The starting design was an 80-residue minibinder against a putative estradiol 17-beta-dehydrogenase from Ixodes. In the model, its last three strands lay across a target helix, with loops touching the target on either side. All structures and outcomes here were computed, and none has been checked by experiment.

Target sequence: MSLSIVVNSAGIVHNASGVQNVPEAVFDKVIGVNLKGTYLVTKEAVTLMLQKNATGRAILNIASVSGKGGYPFLSAYSASKGAVISFTKSVALEVALKGIRVNTILPGYADTPMTQGTPNATKQRIISTIPMKRMATALEISETIVFMCGPRSTYMTGSSVLVSGGSYL

Starting binder: MKIKVVGKTEDLLNLPNHDDEGNPISFDDVRDFLARELPSKIKSYKQLSENVLEIELEDGTEIRVISNGYSYTILIFEPD

A model of the two together, with the target as the first chain:
């Protein structure tokens, strides 16, 4: 049996900086990892799913609330995640008839390795902007991923699903 | 059917993207690492593009080693 589920979760963020101060090399790395990396993995997954005549398969790309609404001082990150959202829609439309679903989740502020080094004062400032007034747990994010890839979401493709505690509506 | 979590080689295989001297590792380095660590022998391999190396194992497992220019990602496709 061929590959069933692919989750593209790799990503990096850059140090907060005004756009005029973001080095081109930092921009290139963020785009390369977040967008090009997502594209390359999606391309290979679709290729294999089609070669093996797979059906009922799911691809889930991890974007960000920053890809929907932007986030000041994270312009390269926001651009990369916005591009993932649009890229996902294009691929979803191409492969829908082949029984391959392709979706994106847009996490907000979550307790993950990416955020664990953030100073507590900064965490509390960000949390104050979230309607639910807390970070998402890693489990909350992973359970949404499982739902989006599983048998209970079979009519969802091309979707961009906020998992944000009410941020970025 | 197996679920594959796509990640960097550092996370999946404990293989850094650069050697101790700061030189980028190559597709050959990743292939050689996989040859040492996997229980099945490599049957064949083929560079499909600048960014993708295909590896086939004797047990029918197919592997794609994917480069984004900064790191490598592994996609593993196992037979039923």
């Amino acid at each position: 049996m061929s590959l069933s589920i692919v989750v593209n979760s790799a990503g990096i963020v850059h140090n907060a900086s005004g756009v005029q101060n973001v080095p081109e090399a930092v921009f290139d790395k963020v785009i390369g990892v977040n967008l090009k990396g997502t594209y390359l993995v999606t391309k290979e997954a679709v290729t294999l799913m089609l070669q093996k005549n797979a059906t009922g398969r799911a691809i889930l790309n991890i974007a960000s609330v920053s890809g929907k609404g932007g986030y000041p001082f994270l312009s390269a990150y926001s651009a990369s995640k916005g591009a993932v959202i649009s890229f996902t829609k294009s691929v979803a439309l191409e492969v829908a008839l082949k029984g391959i679903r392709v979706n994106t989740i847009l996490p907000g502020y979550a307790d993950t390795p990416m955020t664990q080094g953030t100073p507590n004062a900064t965490k509390q400032r960000i949390i104050s902007t979230i309607p639910m007034k807390r970070m998402a747990t890693a489990l909350e994010i992973s359970e949404t991923i499982v739902f989006m890839c599983g048998p209970r979401s079979t009519y969802m493709t091309g979707s961009s699903v906020l998992v944000s505690g009410g941020s970025y509506l | 059917m197996k679920i594959k979590v796509v990640g960097k080689t550092e996370d999946l295989l404990n293989l850094p993207n650069h050697d101790d001297e700061g030189n980028p590792i190559s597709f050959d380095d990743v292939r050689d690492f996989l040859a040492r660590e996997l229980p099945s022998k490599i049957k064949s391999y083929k560079q499909l593009s600048e960014n993708v190396l295909e590896i086939e194992l004797e047990d029918g497992t197919e592997i794609r080693v994917i480069s984004n220019g900064y790191s490598y990602t592994i996609l593993i496709f196992e037979p039923d």

At the centre, binder I66 rested on target L40, V41 and E44, while binder N51, T73 and V52 touched those same residues, respectively. Binder R64 and E62 formed salt bridges with target E44 and K52. Binder N68 and Y70 lay at the other end of the helix, and binder M1, I3 and F77 met the target's N-terminal stretch. Mutations always refer to the binder.

## K4R and R64L

Binder K4 had no lasting contact with the target, whereas R64, on strand 5, paired with target E44 and leaned on L48. Relative to the starting design, K4R with R64L was predicted to disfavor complex formation. The mutant could not be placed reliably on the target. Loss of the salt bridge is a plausible cause, since leucine carries no charge, but K4R may have contributed.

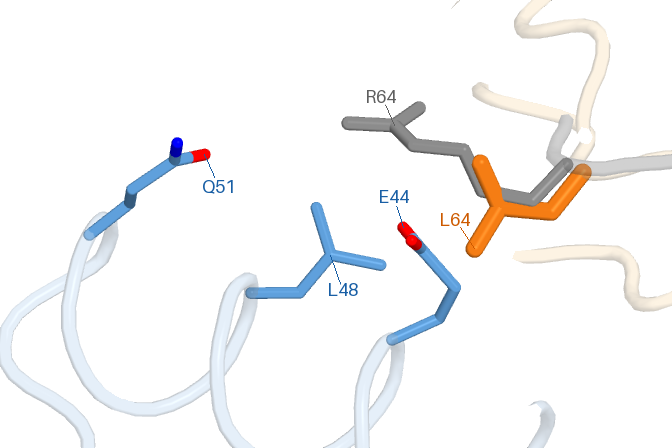
R64L laid onto the earlier pose, with the old side chain in gray, the new one in orange and target E44, L48 and Q51 in blue. Each close-up shows one of several predicted models, with close polar atoms joined by dashes; a bond that most other predictions lack is treated as absent in the text.

## R64L and Y70F

This mutant paired R64L with removal of the hydroxyl from Y70, a loop residue lying against target D28, K29 and G32. With these two mutations, predicted binding got worse. No dependable binding mode emerged. Both mutants containing L64 had now fallen behind, which suggested a role for the arginine without isolating it.

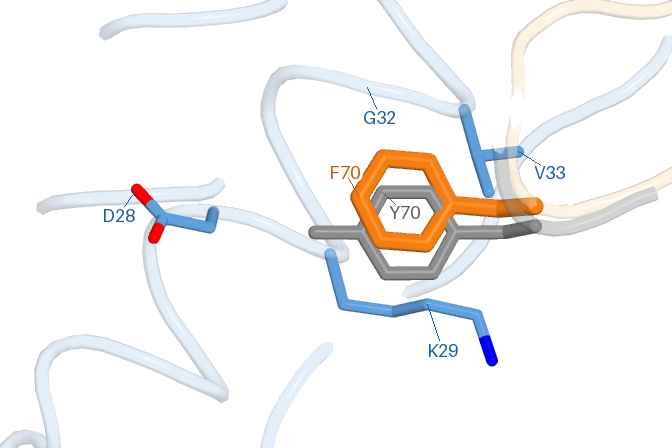
Y70F beside target D28, K29, G32 and V33.

## I3L and E78L

Both positions were in binder loops, where I3 touched target I5 and E78 had no regular partner. As far as modelled binding went, the pair was detrimental, and the starting design stayed in place. The mutant's position on the target was uncertain, so its contacts could not show whether the altered branching or the lost charge mattered.

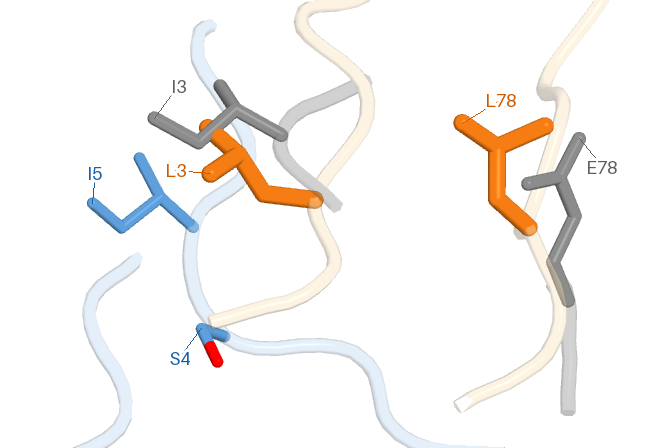
I3L and E78L, shown with target S4 and I5.

## Y70N and T73V

Y70N put a small amide in place of the ring lying on target D28, K29 and G32. T73V, on strand 6, exchanged a hydroxyl for a methyl beside target V41. Compared with the starting design, the pair was predicted to favor complex formation strongly, and this mutant became the best design so far.

The binder shifted on the target. Its N70 now met target I12 and V33, and its V73 remained on V41. The backbone of binder G69 gained a hydrogen bond to target K29, binder L75 picked up target V6 and A45, and binder N68 left target G32. Valine probably suited the nonpolar V41 better, and the smaller loop residue may have let the binder settle, but neither mutation was tested alone.

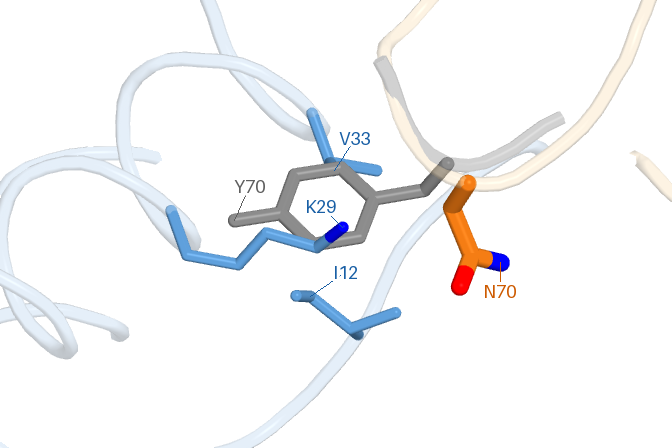
Y70N near target I12, K29 and V33, with the old binder laid onto the new pose.

## I66L and L75M

Binder I66 sat on target L40, V41 and E44, and L75, on the neighbouring strand, covered target V6, V41, E44 and A45. When it came to I66L with L75M, computed binding got much worse. The model offered no convincing complex. Both replacements were still hydrophobic, so side-chain shape probably mattered at one or both sites.

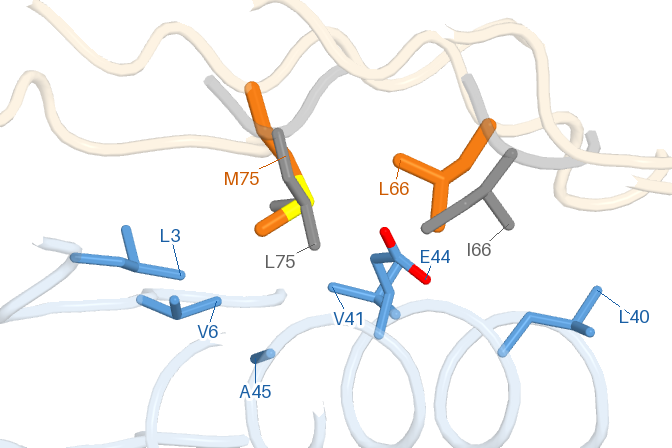
I66L and L75M among target L3, V6, L40, V41, E44 and A45.

## D11W and N68V

Two polar loop residues became hydrophobic: D11, which touched target L3, and N68, which touched target V33. For predicted binding, the combination was highly detrimental. Binder W11 reached target I5, V68 met target V33 and G37, and F77 gained target K52. However, binder G69 lost its hydrogen bond and N70 came away from target I12 and V33. Loosening that loop may have cost more than the new packing supplied.

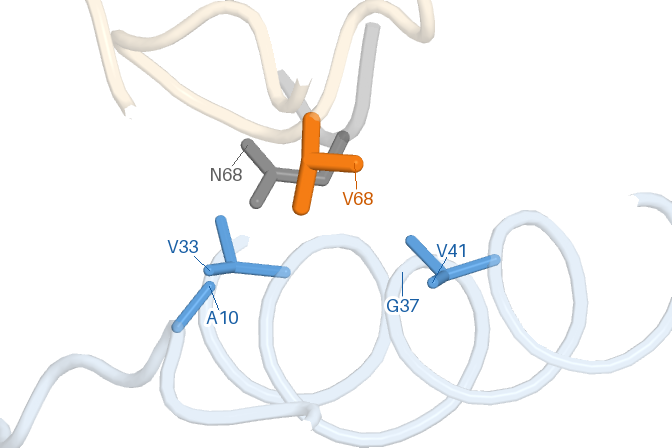
N68V with target A10, V33, G37 and V41.

## Y72F and F77L

On strand 6, binder Y72 made no persistent contact, and F77 by now lay against target L48. Relative to the best design so far, Y72F with F77L was predicted to disfavor complex formation strongly. F72 remained unengaged, L77 touched target L48 and K52, and binder N68 lost target V33. These modest differences did not explain so large a decline.

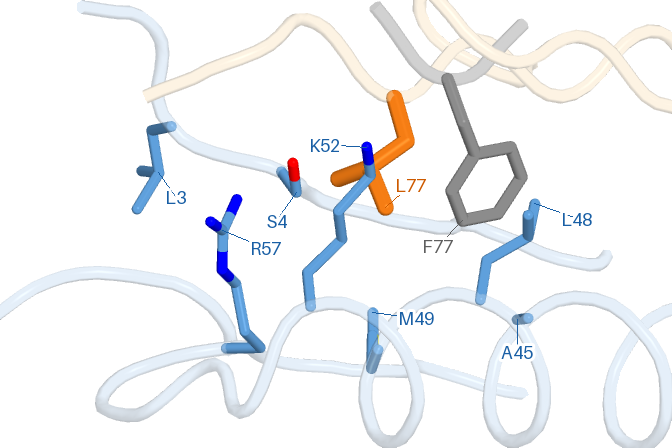
F77L amid target residues including L3, A45, L48, M49 and K52.

## D11Y and G69W

Aromatic residues replaced D11, next to target L3, and G69, whose backbone hydrogen-bonded to target K29. With this pair, modelled binding got far worse, and no trustworthy pose was found. Glycine permits backbone angles that other residues adopt poorly, so tryptophan may have distorted the loop. An effect of D11Y could not be excluded.

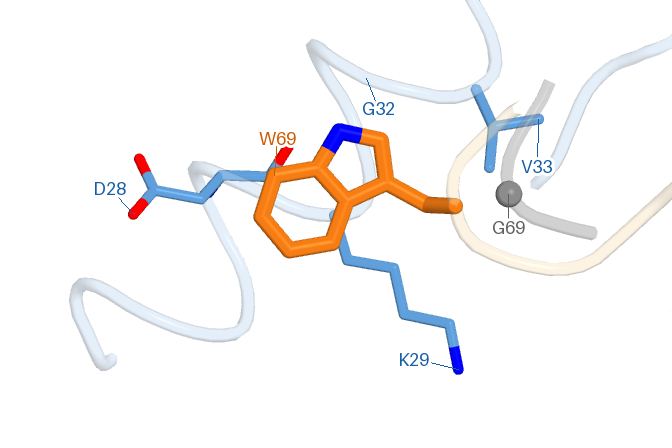
G69W next to target D28, K29, G32 and V33.

## L12M and E78F

Binder L12, on strand 2, only grazed target V6 and V7, and E78 was just within reach of target M1 and K52. In terms of predicted binding, L12M with E78F was beneficial, and both were carried forward. M12 now nestled against the two valines of the target strand, while F78 merely brushed target S2 and K52. Methionine's longer, flexible side chain offers a likely explanation, although its share of the gain was not isolated.

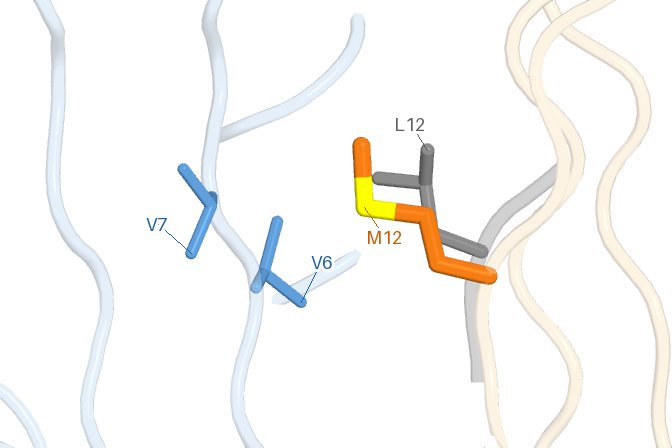
L12M facing target V6 and V7.

## F77A

This single mutation cut back a ring that rested on target L48 and M49 to a methyl group. Against the best design so far, F77A was predicted to favor complex formation, and it was kept. A77 still touched target L48 but no longer reached M49. The contacts alone did not account for the gain, though the ring may have fitted awkwardly against the helix.

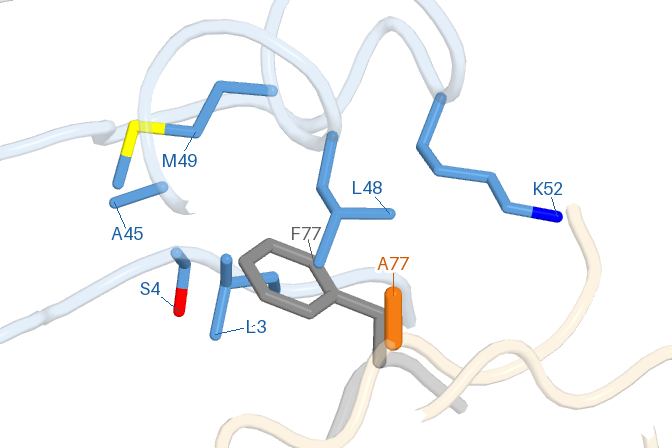
F77A with target L3, S4, A45, L48, M49 and K52.

## R64I and N68L

Binder R64 lay along target E44 and L48 and formed a salt bridge with the former, while N68 skimmed target A10, G32, V33 and G37. With R64I and N68L together, computed binding got much worse.

I64 preserved the packing but could not supply the charge pair, and L68 settled on target G37. Elsewhere, binder N70 lost target I12 and binder L75 lost target V41. The result again suggested that hydrophobic contact could not replace the salt bridge, though N68L may also have disturbed its loop.

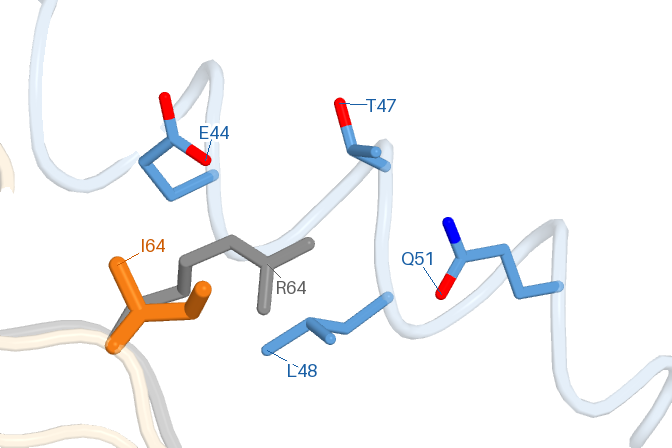
R64I opposite target E44, T47, L48 and Q51.

## I66E

A glutamate replaced the isoleucine lying on target L40, V41 and E44. As far as predicted binding went, I66E was severely detrimental. The binder had no well-defined placement. A carboxylate here would probably be shielded from water by the nonpolar residues and repelled by target E44.

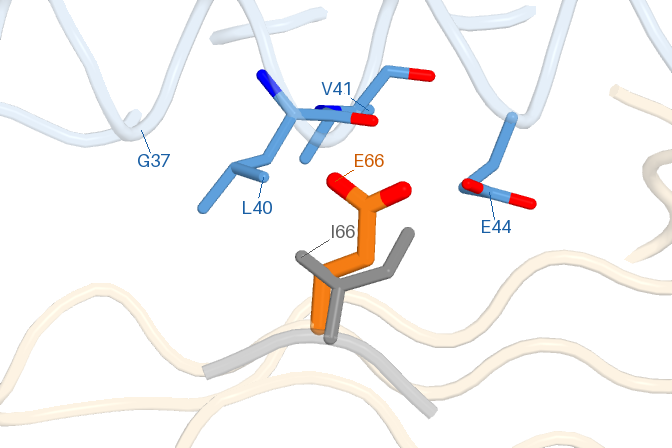
I66E laid onto the earlier pose, beside target G37, L40, V41 and E44.

## M12S and N70Y

M12S shortened the side chain on target V6 and V7, and N70Y restored the starting tyrosine where asparagine touched target I12 and V33. Relative to the best design so far, the pair seemed in the model to disfavor complex formation. Y70 kept both partners, whereas S12 had no consistent contact. Lost packing on the target strand was therefore the more visible candidate for the cause.

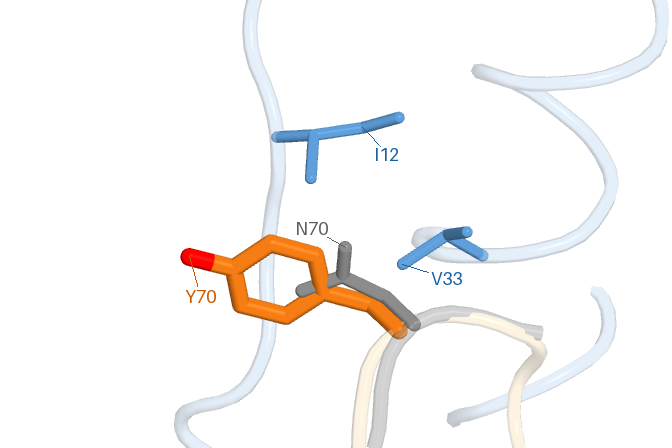
N70Y alongside target I12 and V33.

## V73I

This mutation added one carbon to the strand 6 residue resting on target V41. When it came to V73I, predicted binding stayed about where it was, and valine was retained. I73 still met target V41, and binder N68 gained contact with target V33. The site apparently accepted either beta-branched hydrophobic residue.

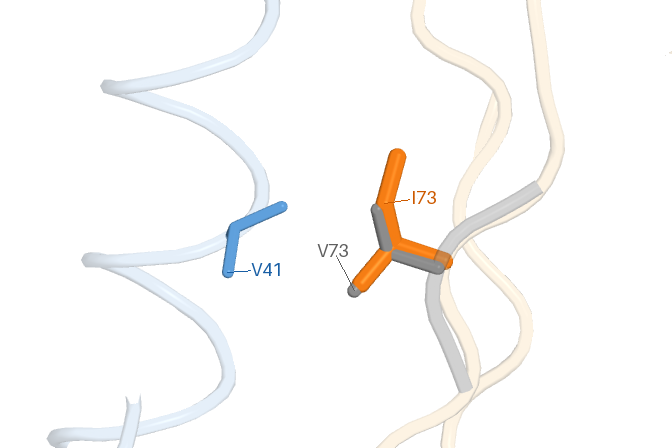
V73I against target V41.

## I66Y

Tyrosine brought a hydroxyl-bearing ring to the place where I66 met target L40, V41 and E44. For modelled binding, the mutation was very detrimental. No credible arrangement of the two proteins emerged. The ring was perhaps too bulky for the space between the binder's sheet and the target helix.

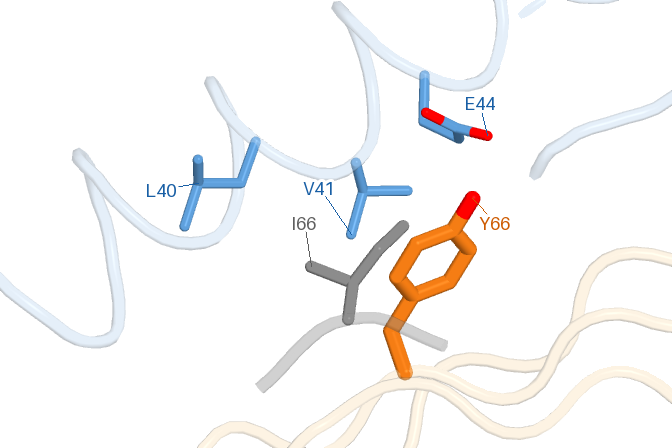
I66Y with target L40, V41 and E44.

## G69Q and A77V

Two small residues were enlarged: G69, with its backbone bond to target K29, and A77, on target L48. Compared with the best design so far, the pair was expected to disfavor complex formation by a wide margin.

Q69 touched target G32, but the hydrogen bond was gone. V77 reached target S2 and L3 as well as L48, while binder L75 lost target V41. Either larger side chain could have nudged the binder out of its close fit.

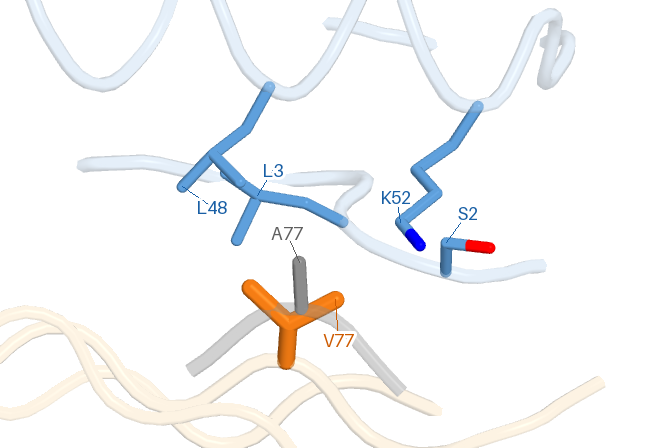
A77V near target S2, L3, L48 and K52.

## I66F

Phenylalanine placed a wholly nonpolar ring where I66 contacted target L40, V41 and E44. With I66F, predicted binding got far worse, and the complex could not be modelled with confidence. Taken with I66Y, this pointed to the ring's size or shape, more than the hydroxyl, as the difficulty.

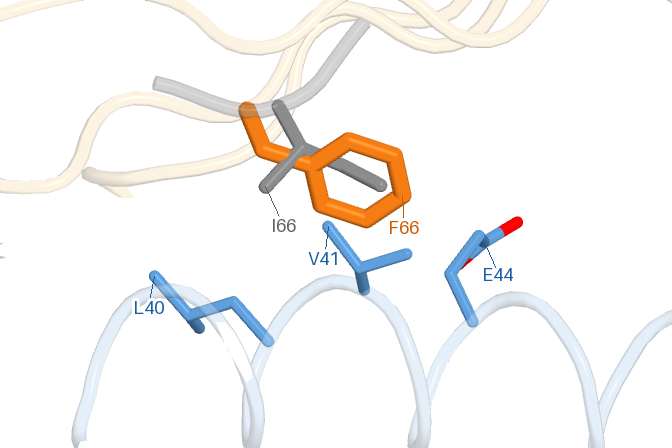
I66F facing target L40, V41 and E44.

## I66T and I76L

I66T put a smaller, polar, still beta-branched residue at the site touching target L40, V41 and E44. I76L changed a strand 6 residue that scarcely reached target L3. As for computed binding, the pair was detrimental, and neither was kept.

T66 held target L40 and V41 but lost E44, L76 remained marginal, and binder N70 lost target I12. The decline was milder than for the other mutants at position 66, hinting that beta branching preserved part of the fit.

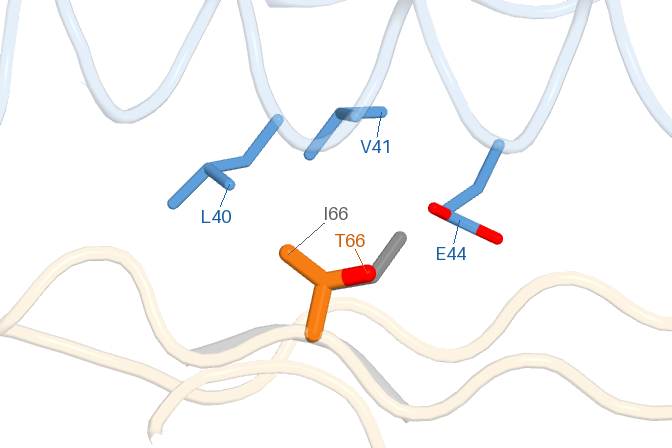
I66T beside target L40, V41 and E44.

## The best design and what the target favors

The best design overall carried L12M, Y70N, T73V, F77A and E78F. It was predicted to bind far better than the start, and its interface was modelled with confidence.

Final binder: MKIKVVGKTEDMLNLPNHDDEGNPISFDDVRDFLARELPSKIKSYKQLSENVLEIELEDGTEIRVISNGNSYVILIAFPD

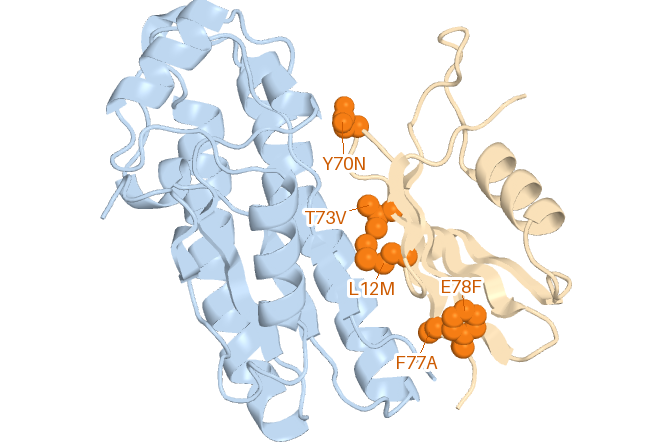
The whole final complex, with the target in pale blue, the binder in pale orange and side chains that differ from the start as orange spheres.

The predictions favored a closely fitted hydrophobic centre on the target helix around L40, V41, E44 and A45. On the binder, this meant isoleucine at 66, leucine at 75 and valine or isoleucine at 73, flanked by N51 and V52. Binder R64 supplied a positive charge for target E44, and alanine was the preferred residue at binder position 77, against target L48.

Around that centre, the favored design used G69 for a backbone hydrogen bond to target K29, N70 to meet target I12 and V33, and the long nonpolar M12 to reach target V6 and V7. Polar residues held the target's N-terminal stretch: binder D11 hydrogen-bonded to the backbone of target S4 and I5, and binder D80 to target S2.

The predictions argued most directly against a negative charge or an aromatic ring at binder position 66. On the weaker evidence of paired mutations, they also discouraged removing the charge at 64, replacing G69, shortening M12, or making D11 and N68 hydrophobic. Added packing did not rescue mutants that gave up the salt bridge or the loop's hydrogen bond.